Substitutions in a nanobody against a Flavobacteriia leucine-rich repeat protein

The nanobody covers two neighbouring patches of its target, a leucine-rich repeat domain-containing protein from Flavobacteriia. One is a short stretch of strand and loop with exposed backbone, and the other centres on a leucine and a tyrosine. Every structure and outcome here comes from computation, with nothing measured in a laboratory.

Target: MPELNDAGLAYYLRDVIGINMLDLNETEITNEAIKILTTLLYIDELQLKGCVKIDDACIPDLNKLVSLKFLHLKDTSITIDGILQLKDLTDLSTLLFSVDDIAVIKDKMLLLQEMLPDCNFVVNGTPYVF

Starting nanobody: EVQLVESGGGLVQAGDSLRLSCTASGRTSSIKLMAWFRQAPGKEREFVSVISISTGKTDYADSVRGRFSISADSAKNTVYLQMNSLKPEDTAVYYCAVPPNPSVVRRSIEGAADHWGQGTQVTVSS

Computed backbone of the complex, before any changes:
Amino acid sequence: MPELNDAGLAYYLRDVIGINMLDLNETEITNEAIKILTTLLYIDELQLKGCVKIDDACIPDLNKLVSLKFLHLKDTSITIDGILQLKDLTDLSTLLFSVDDIAVIKDKMLLLQEMLPDCNFVVNGTPYVF
Amino acid sequence: EVQLVESGGGLVQAGDSLRLSCTASGRTSSIKLMAWFRQAPGKEREFVSVISISTGKTDYADSVRGRFSISADSAKNTVYLQMNSLKPEDTAVYYCAVPPNPSVVRRSIEGAADHWGQGTQVTVSS
């Protein structure tokens, strides 16, 4: 649904209380869409690949989605510094994201592993090896 | 299979409080939501309240919002319904239920539960 925006999402979710998996890849949603998702009683998997209008300002709201087991953030404007703030997503088993230069993130990845020790990380499309 | 056992019903006067309990046993690891429904004599069963087991977030029917409170003790596989400021119109058989687990769950969880308890009677006299 590449034409989906925040208003379309709000309309779709107006009577929804729980979702197993929500695919919003390549859509026009913004940080406000993440705030809308916080109204759900639970969401287990969220795919935001290629949502270029989403950046670190949504991190506080993402951190409220505490039932997430799978989160796909590749090709968004979210940074590894924002990802390091997702401390409440303790059930997360898979986190996919992108970085500009994978060669310089080792220290931050060690912090991320300490924060989410049971999570598998996929960085720039490749499982991250520590 | 899941078994649900309600308790705590009884006869009370208008304005009183009552706390219902529901304990789940069996294959409980897949339960995402636990809900309370009620059915008054001559009426259809209606939604009362729901709680997400994983997040603790809750929702309520408008008729009970502000008076009833749902909570869970996940260590005991038990949910509670605290009913305050009871009215004669709250008189009903109260059922604990596990709604189905489709990919999308909507607010109107009417009639769509996979598992039901046998119910507990609440009677509120005027």

Residues are numbered sequentially along each chain, without an antibody numbering scheme. The nanobody's CDR3 runs along target residues Asp15 to Asn20, while CDR1 and CDR2 gather around the target's Leu41 and Tyr42. Each trial alters the working design, meaning the best one so far.

1. Introduce K32S/P102N/R106W/R107D and predicted binding falls sharply. The nanobody gives up two salt bridges, from Lys32 in CDR1 to target Asp44 and from Arg106 in CDR3 to target Asp15. Its new Asp107 could also repel Asp15. The variant cannot be placed reliably, so these explanations are inferences from the old contacts.

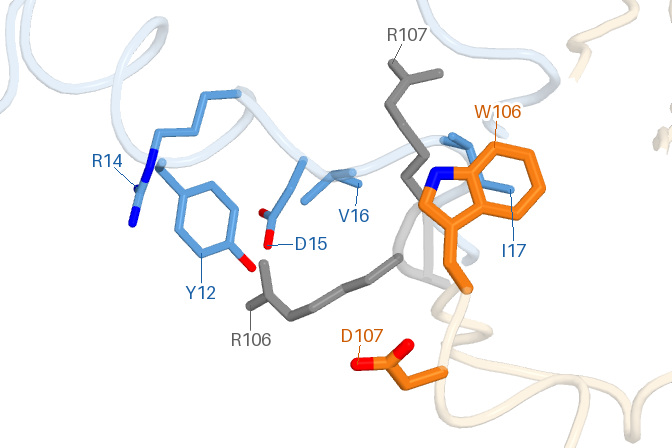
R106W and R107D overlaid on the earlier pose near target Arg14 to Ile17, with old side chains gray, new ones orange and target residues blue. Each close-up shows one of several predicted models, with close polar atoms joined by dashes; the text goes by what most predictions agree on, which may be fewer bonds.

2. The P100M/P102A/S103E variant is modelled as a much weaker binder. In CDR3, Ala102 takes over Ser103's backbone pairing with target Asn20, and Val104 replaces Val105 as the backbone partner of target Ile17. Glu103 lies against the target's hydrophobic Val16 and Ile19, while Met100 makes no lasting contact. The loop seems to have slipped by one residue, which may explain the loss.

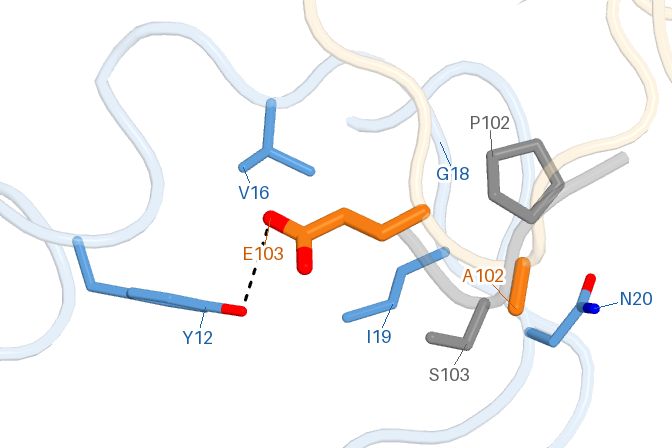
S103E and P102A with target Val16, Ile19 and Asn20.

3. For K57T/T58S/P102I/R106L, the prediction is a large loss of affinity. In CDR2, Lys57 hydrogen-bonds to the backbone of target Thr38 and Leu40, which a short threonine would struggle to reach. Leucine at 106 cannot keep the salt bridge to target Asp15. No dependable pose emerges, and the four effects cannot be separated.

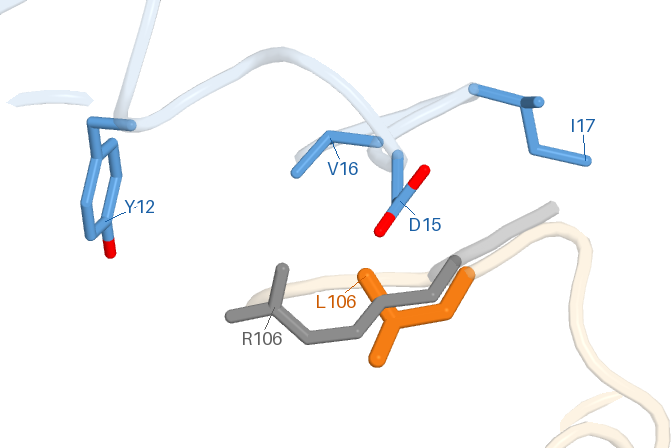
R106L beside target Asp15, Val16 and Ile17.

4. L33I/S54D/R107N is computed to be strongly detrimental. Before the change, Leu33 in CDR1 rests on target Tyr42, Ser54 in CDR2 grazes Tyr42 and Ser67, and Arg107 lies against target Ile17. Altered shape and added negative charge could both matter, but the variant's placement is too uncertain to tell.

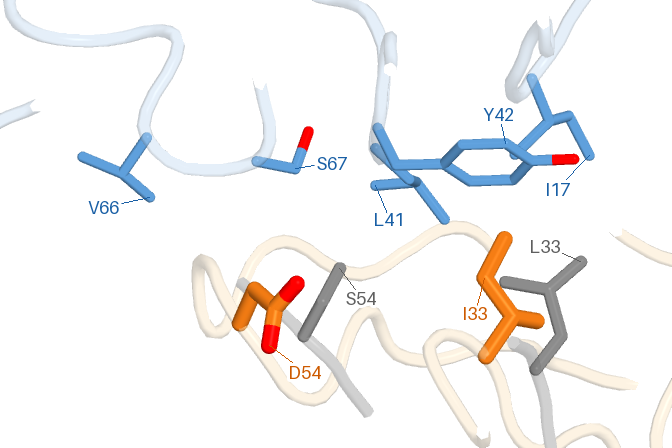
L33I and S54D near target Leu41, Tyr42 and Ser67.

5. The I53T/P102A/S103E variant should bind more tightly, according to the prediction. Glu103 keeps the backbone pairing with target Asn20 and adds packing and another hydrogen bond there. The nanobody's Lys32 also reaches Asn20, while Ala102 only brushes the target and Thr53 in CDR2 has no regular partner. The same two CDR3 substitutions appeared in trial 2, so their effect evidently depends on context. All three are carried forward.

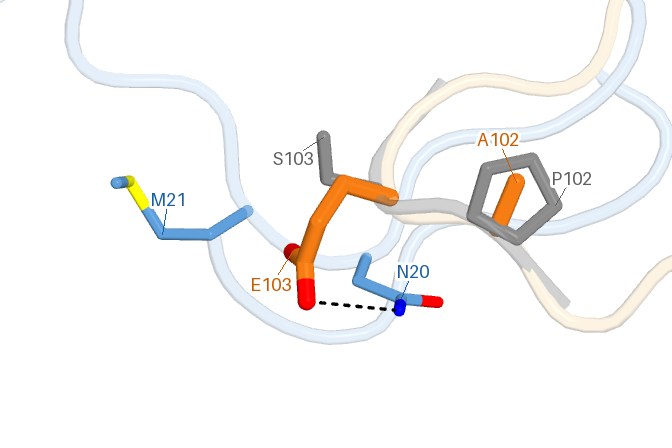
S103E and P102A beside target Asn20 and Met21.

6. With T55I/K57E/R106N/R107Q comes a steep decline in predicted binding. Thr55 in CDR2 hydrogen-bonds to the backbone of target Leu41 and nestles against Tyr42, Val66 and Ser67. Isoleucine lacks its hydroxyl, Glu57 cannot donate hydrogen bonds as lysine does, and Asn106 has no charge to offer target Asp15. Any of these could contribute, as the model finds no convincing pose.

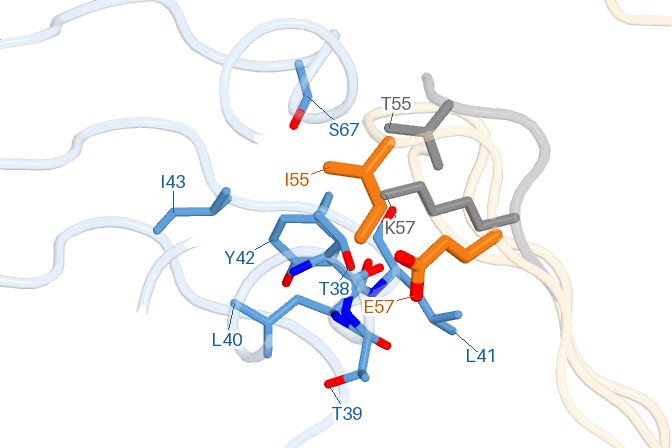
T55I and K57E overlaid on the earlier pose near target Thr38 to Ile43.

7. Built from the working design, E103I is expected to be a far weaker binder. No reliable pose remains. Isoleucine cannot make glutamate's side-chain hydrogen bond to target Asn20, and its branching may disturb the backbone pairing. Serine and glutamate have both fitted here, suggesting a preference for a polar residue.

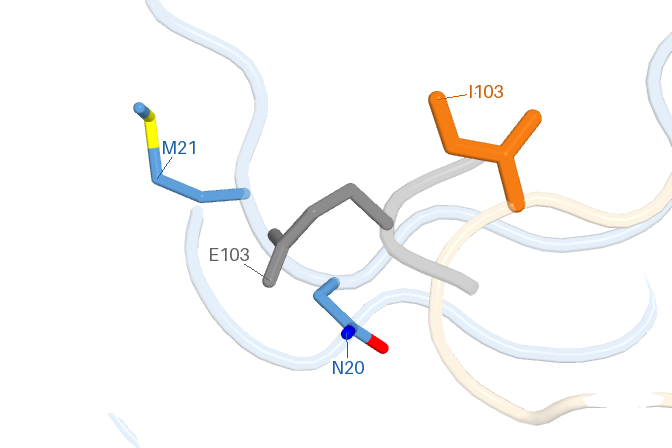
E103I overlaid on the earlier pose beside target Asn20 and Met21.

8. For P99V/P100M/E103D, computed affinity drops greatly. The shorter Asp103 hydrogen-bonds to the backbone of target Asn20 and touches Ile19, but the backbone-to-backbone pairing is lost. Val104 again displaces Val105 as the partner of target Ile17. Neither Val99 nor Met100 holds the target, although removing two rigid prolines could help CDR3 slip.

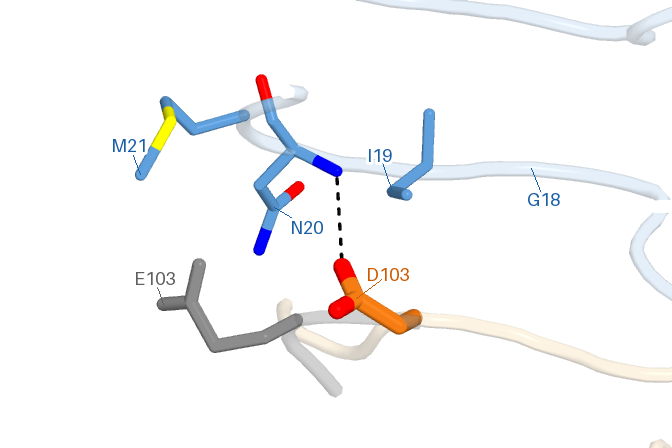
E103D with target Gly18 to Met21.

9. A113V is predicted to be inconsequential. Neither alanine nor valine at this CDR3 position makes sustained contact with the target, so the extra bulk has little to act on. The working design keeps alanine.

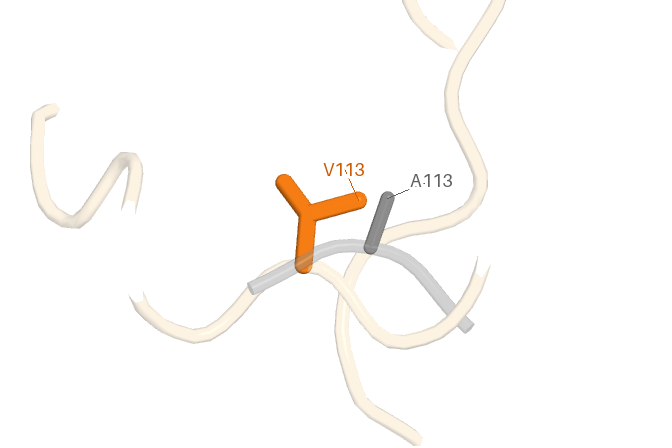
A113V, with no target residue close enough to draw.

10. The K32R/L33F/K57P/R107H variant should bind far less tightly in the model. Lys32 had linked target Asn20, Tyr42 and Asp44, and Leu33 had fitted against Ile17, Leu41 and Tyr42. Larger residues may crowd this junction, while proline removes Lys57's hydrogen bonds. Without a trustworthy pose, the cause stays open.

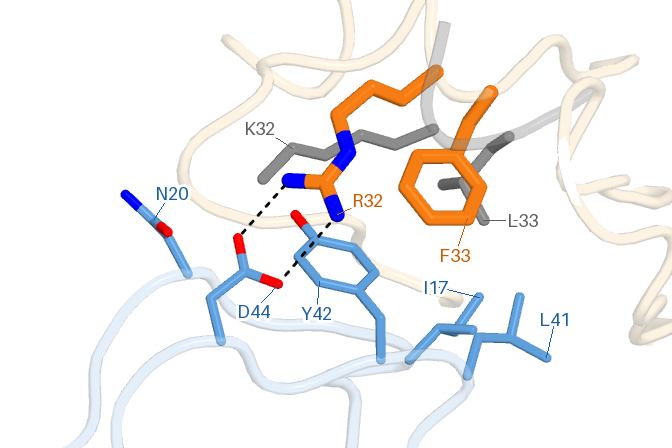
K32R and L33F among target Ile17, Asn20, Leu41, Tyr42 and Asp44.

11. Make V104L and predicted binding declines steeply. Val104 sits on target Val16, whereas leucine moves over to Ile17 and pairs with the backbone of Ile17 and Gly18, a role held by Val105. The nanobody's Arg106 also loses its packing on Val16. One extra carbon appears enough to upset the loop's alignment.

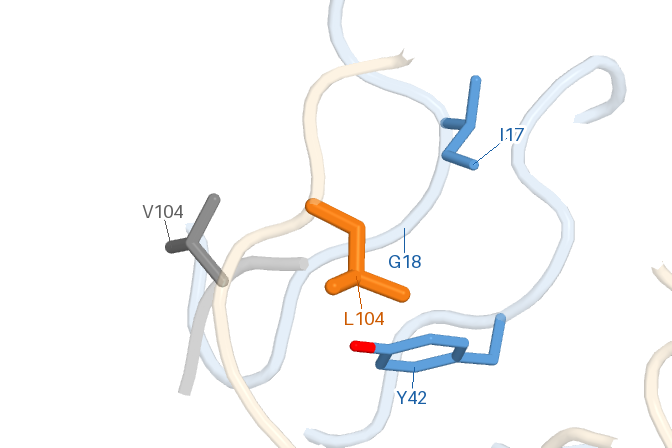
V104L with target Ile17, Gly18 and Tyr42, the old binder overlaid on the new pose.

12. The P99V/S108D/A112S/A113V variant is modelled as the stronger binder. None of these CDR3 residues touches the target consistently. Elsewhere, the nanobody's Asn101 gains a hydrogen bond to target Asn20 as Lys32 loses one, and Lys57 regains the backbone of target Leu40. These shifts do not clearly explain the gain, which may come from loop shape. All four substitutions are kept.

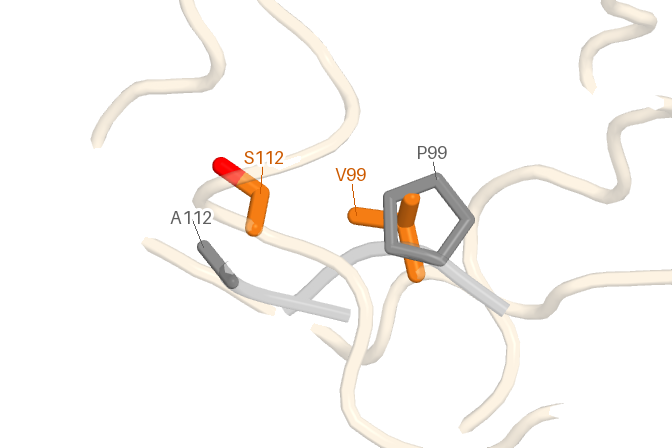
P99V and A112S, with no target residue close enough to draw.

13. For P100M, the prediction is a gain of affinity. Position 100 has no stable target contact before or after, so the effect is probably indirect. Glu103 gains a hydrogen bond to target Asn20, while Asn101 loses its own. P100M also featured in the losses of trials 2 and 8, showing that a combination can mislead about its members. It now joins the working design.

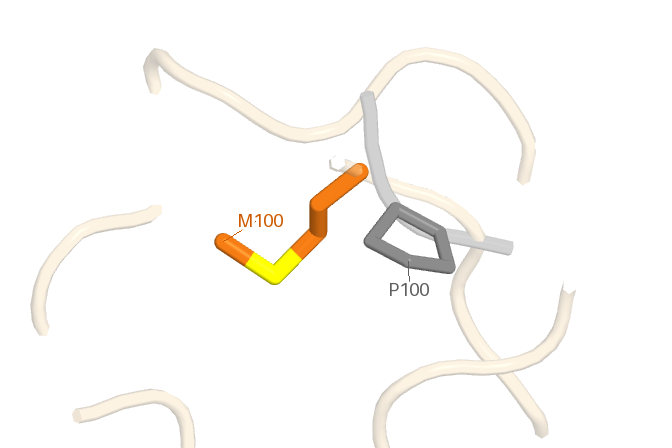
P100M, with no target residue close enough to draw.

14. V105T is computed to be highly detrimental. Val105 packs against target Ile17 and pairs with the backbone of Ile17 and Gly18. Threonine has a similar shape but is polar, and it shifts to target Asp15 and Val16, losing that pairing. In CDR2, Thr55 also loses its packing on target Tyr42 and Ser67. A hydrophobic side chain at 105 seems to hold the loop in register.

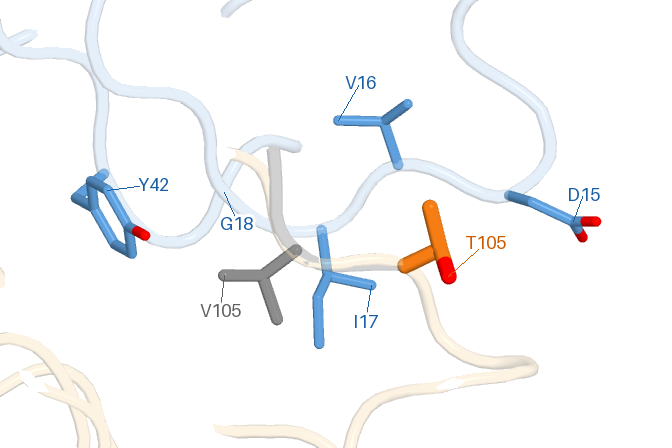
V105T with target Asp15 to Gly18 and Tyr42.

15. The V50I/S54F/A102V variant is expected to bind much less tightly. Ile50 still packs on target Leu41, Phe54 only skims Val66 and Ser67, and Val102 adds a backbone hydrogen bond to Tyr42. Glu103 loses one hydrogen bond to target Asn20, while Asn101 gains one. These modest changes do not account for so large a drop.

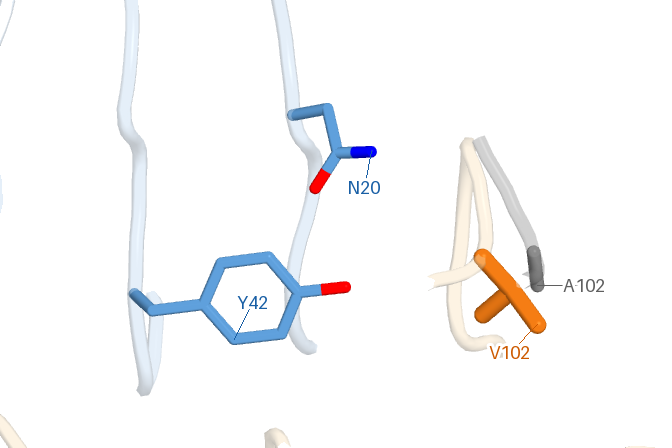
A102V beside target Asn20 and Tyr42.

The best design is the one from trial 13, carrying I53T/P99V/P100M/P102A/S103E/S108D/A112S/A113V. Its interface is modelled confidently, and its predicted binding is far better than that of the starting nanobody.

Final nanobody: EVQLVESGGGLVQAGDSLRLSCTASGRTSSIKLMAWFRQAPGKEREFVSVISTSTGKTDYADSVRGRFSISADSAKNTVYLQMNSLKPEDTAVYYCAVVMNAEVVRRDIEGSVDHWGQGTQVTVSS

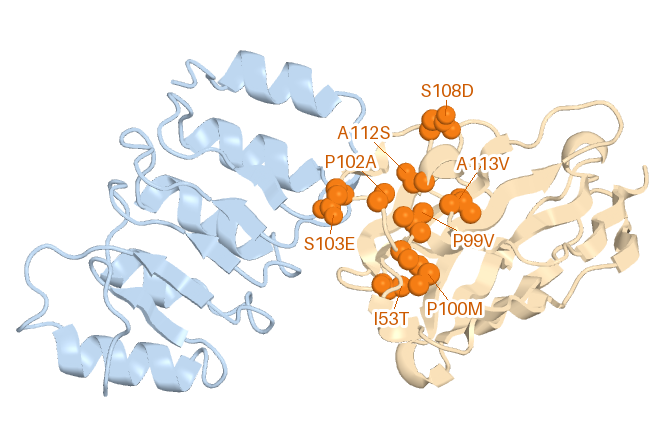
The final complex, with the target pale blue, the nanobody pale orange and side chains that differ from the start as orange spheres.

The predictions favor a CDR3 whose backbone stays in register with the target, pairing position 103 with Asn20, 105 with Ile17 and Gly18, and 107 with Asp15. Single substitutions support a polar residue at 103, glutamate in the best design, and valines at 104 and 105 against the target's Val16 and Ile17. Isoleucine, leucine and threonine, respectively, are the replacements to avoid.

The predictions also favor retaining positive charges at Lys32 and Arg106 for target Asp44 and Asp15, along with Arg107. Around the target's Leu41 and Tyr42, they favor hydrophobic Leu33 and Val50, with Ser52, Thr55 and Lys57 donating hydrogen bonds to exposed backbone. The evidence here is less direct, since these residues changed only in groups or, for Ser52, never. The predicted gains leave all these anchors in place and come from changes around position 103 and at residues that do not touch the target.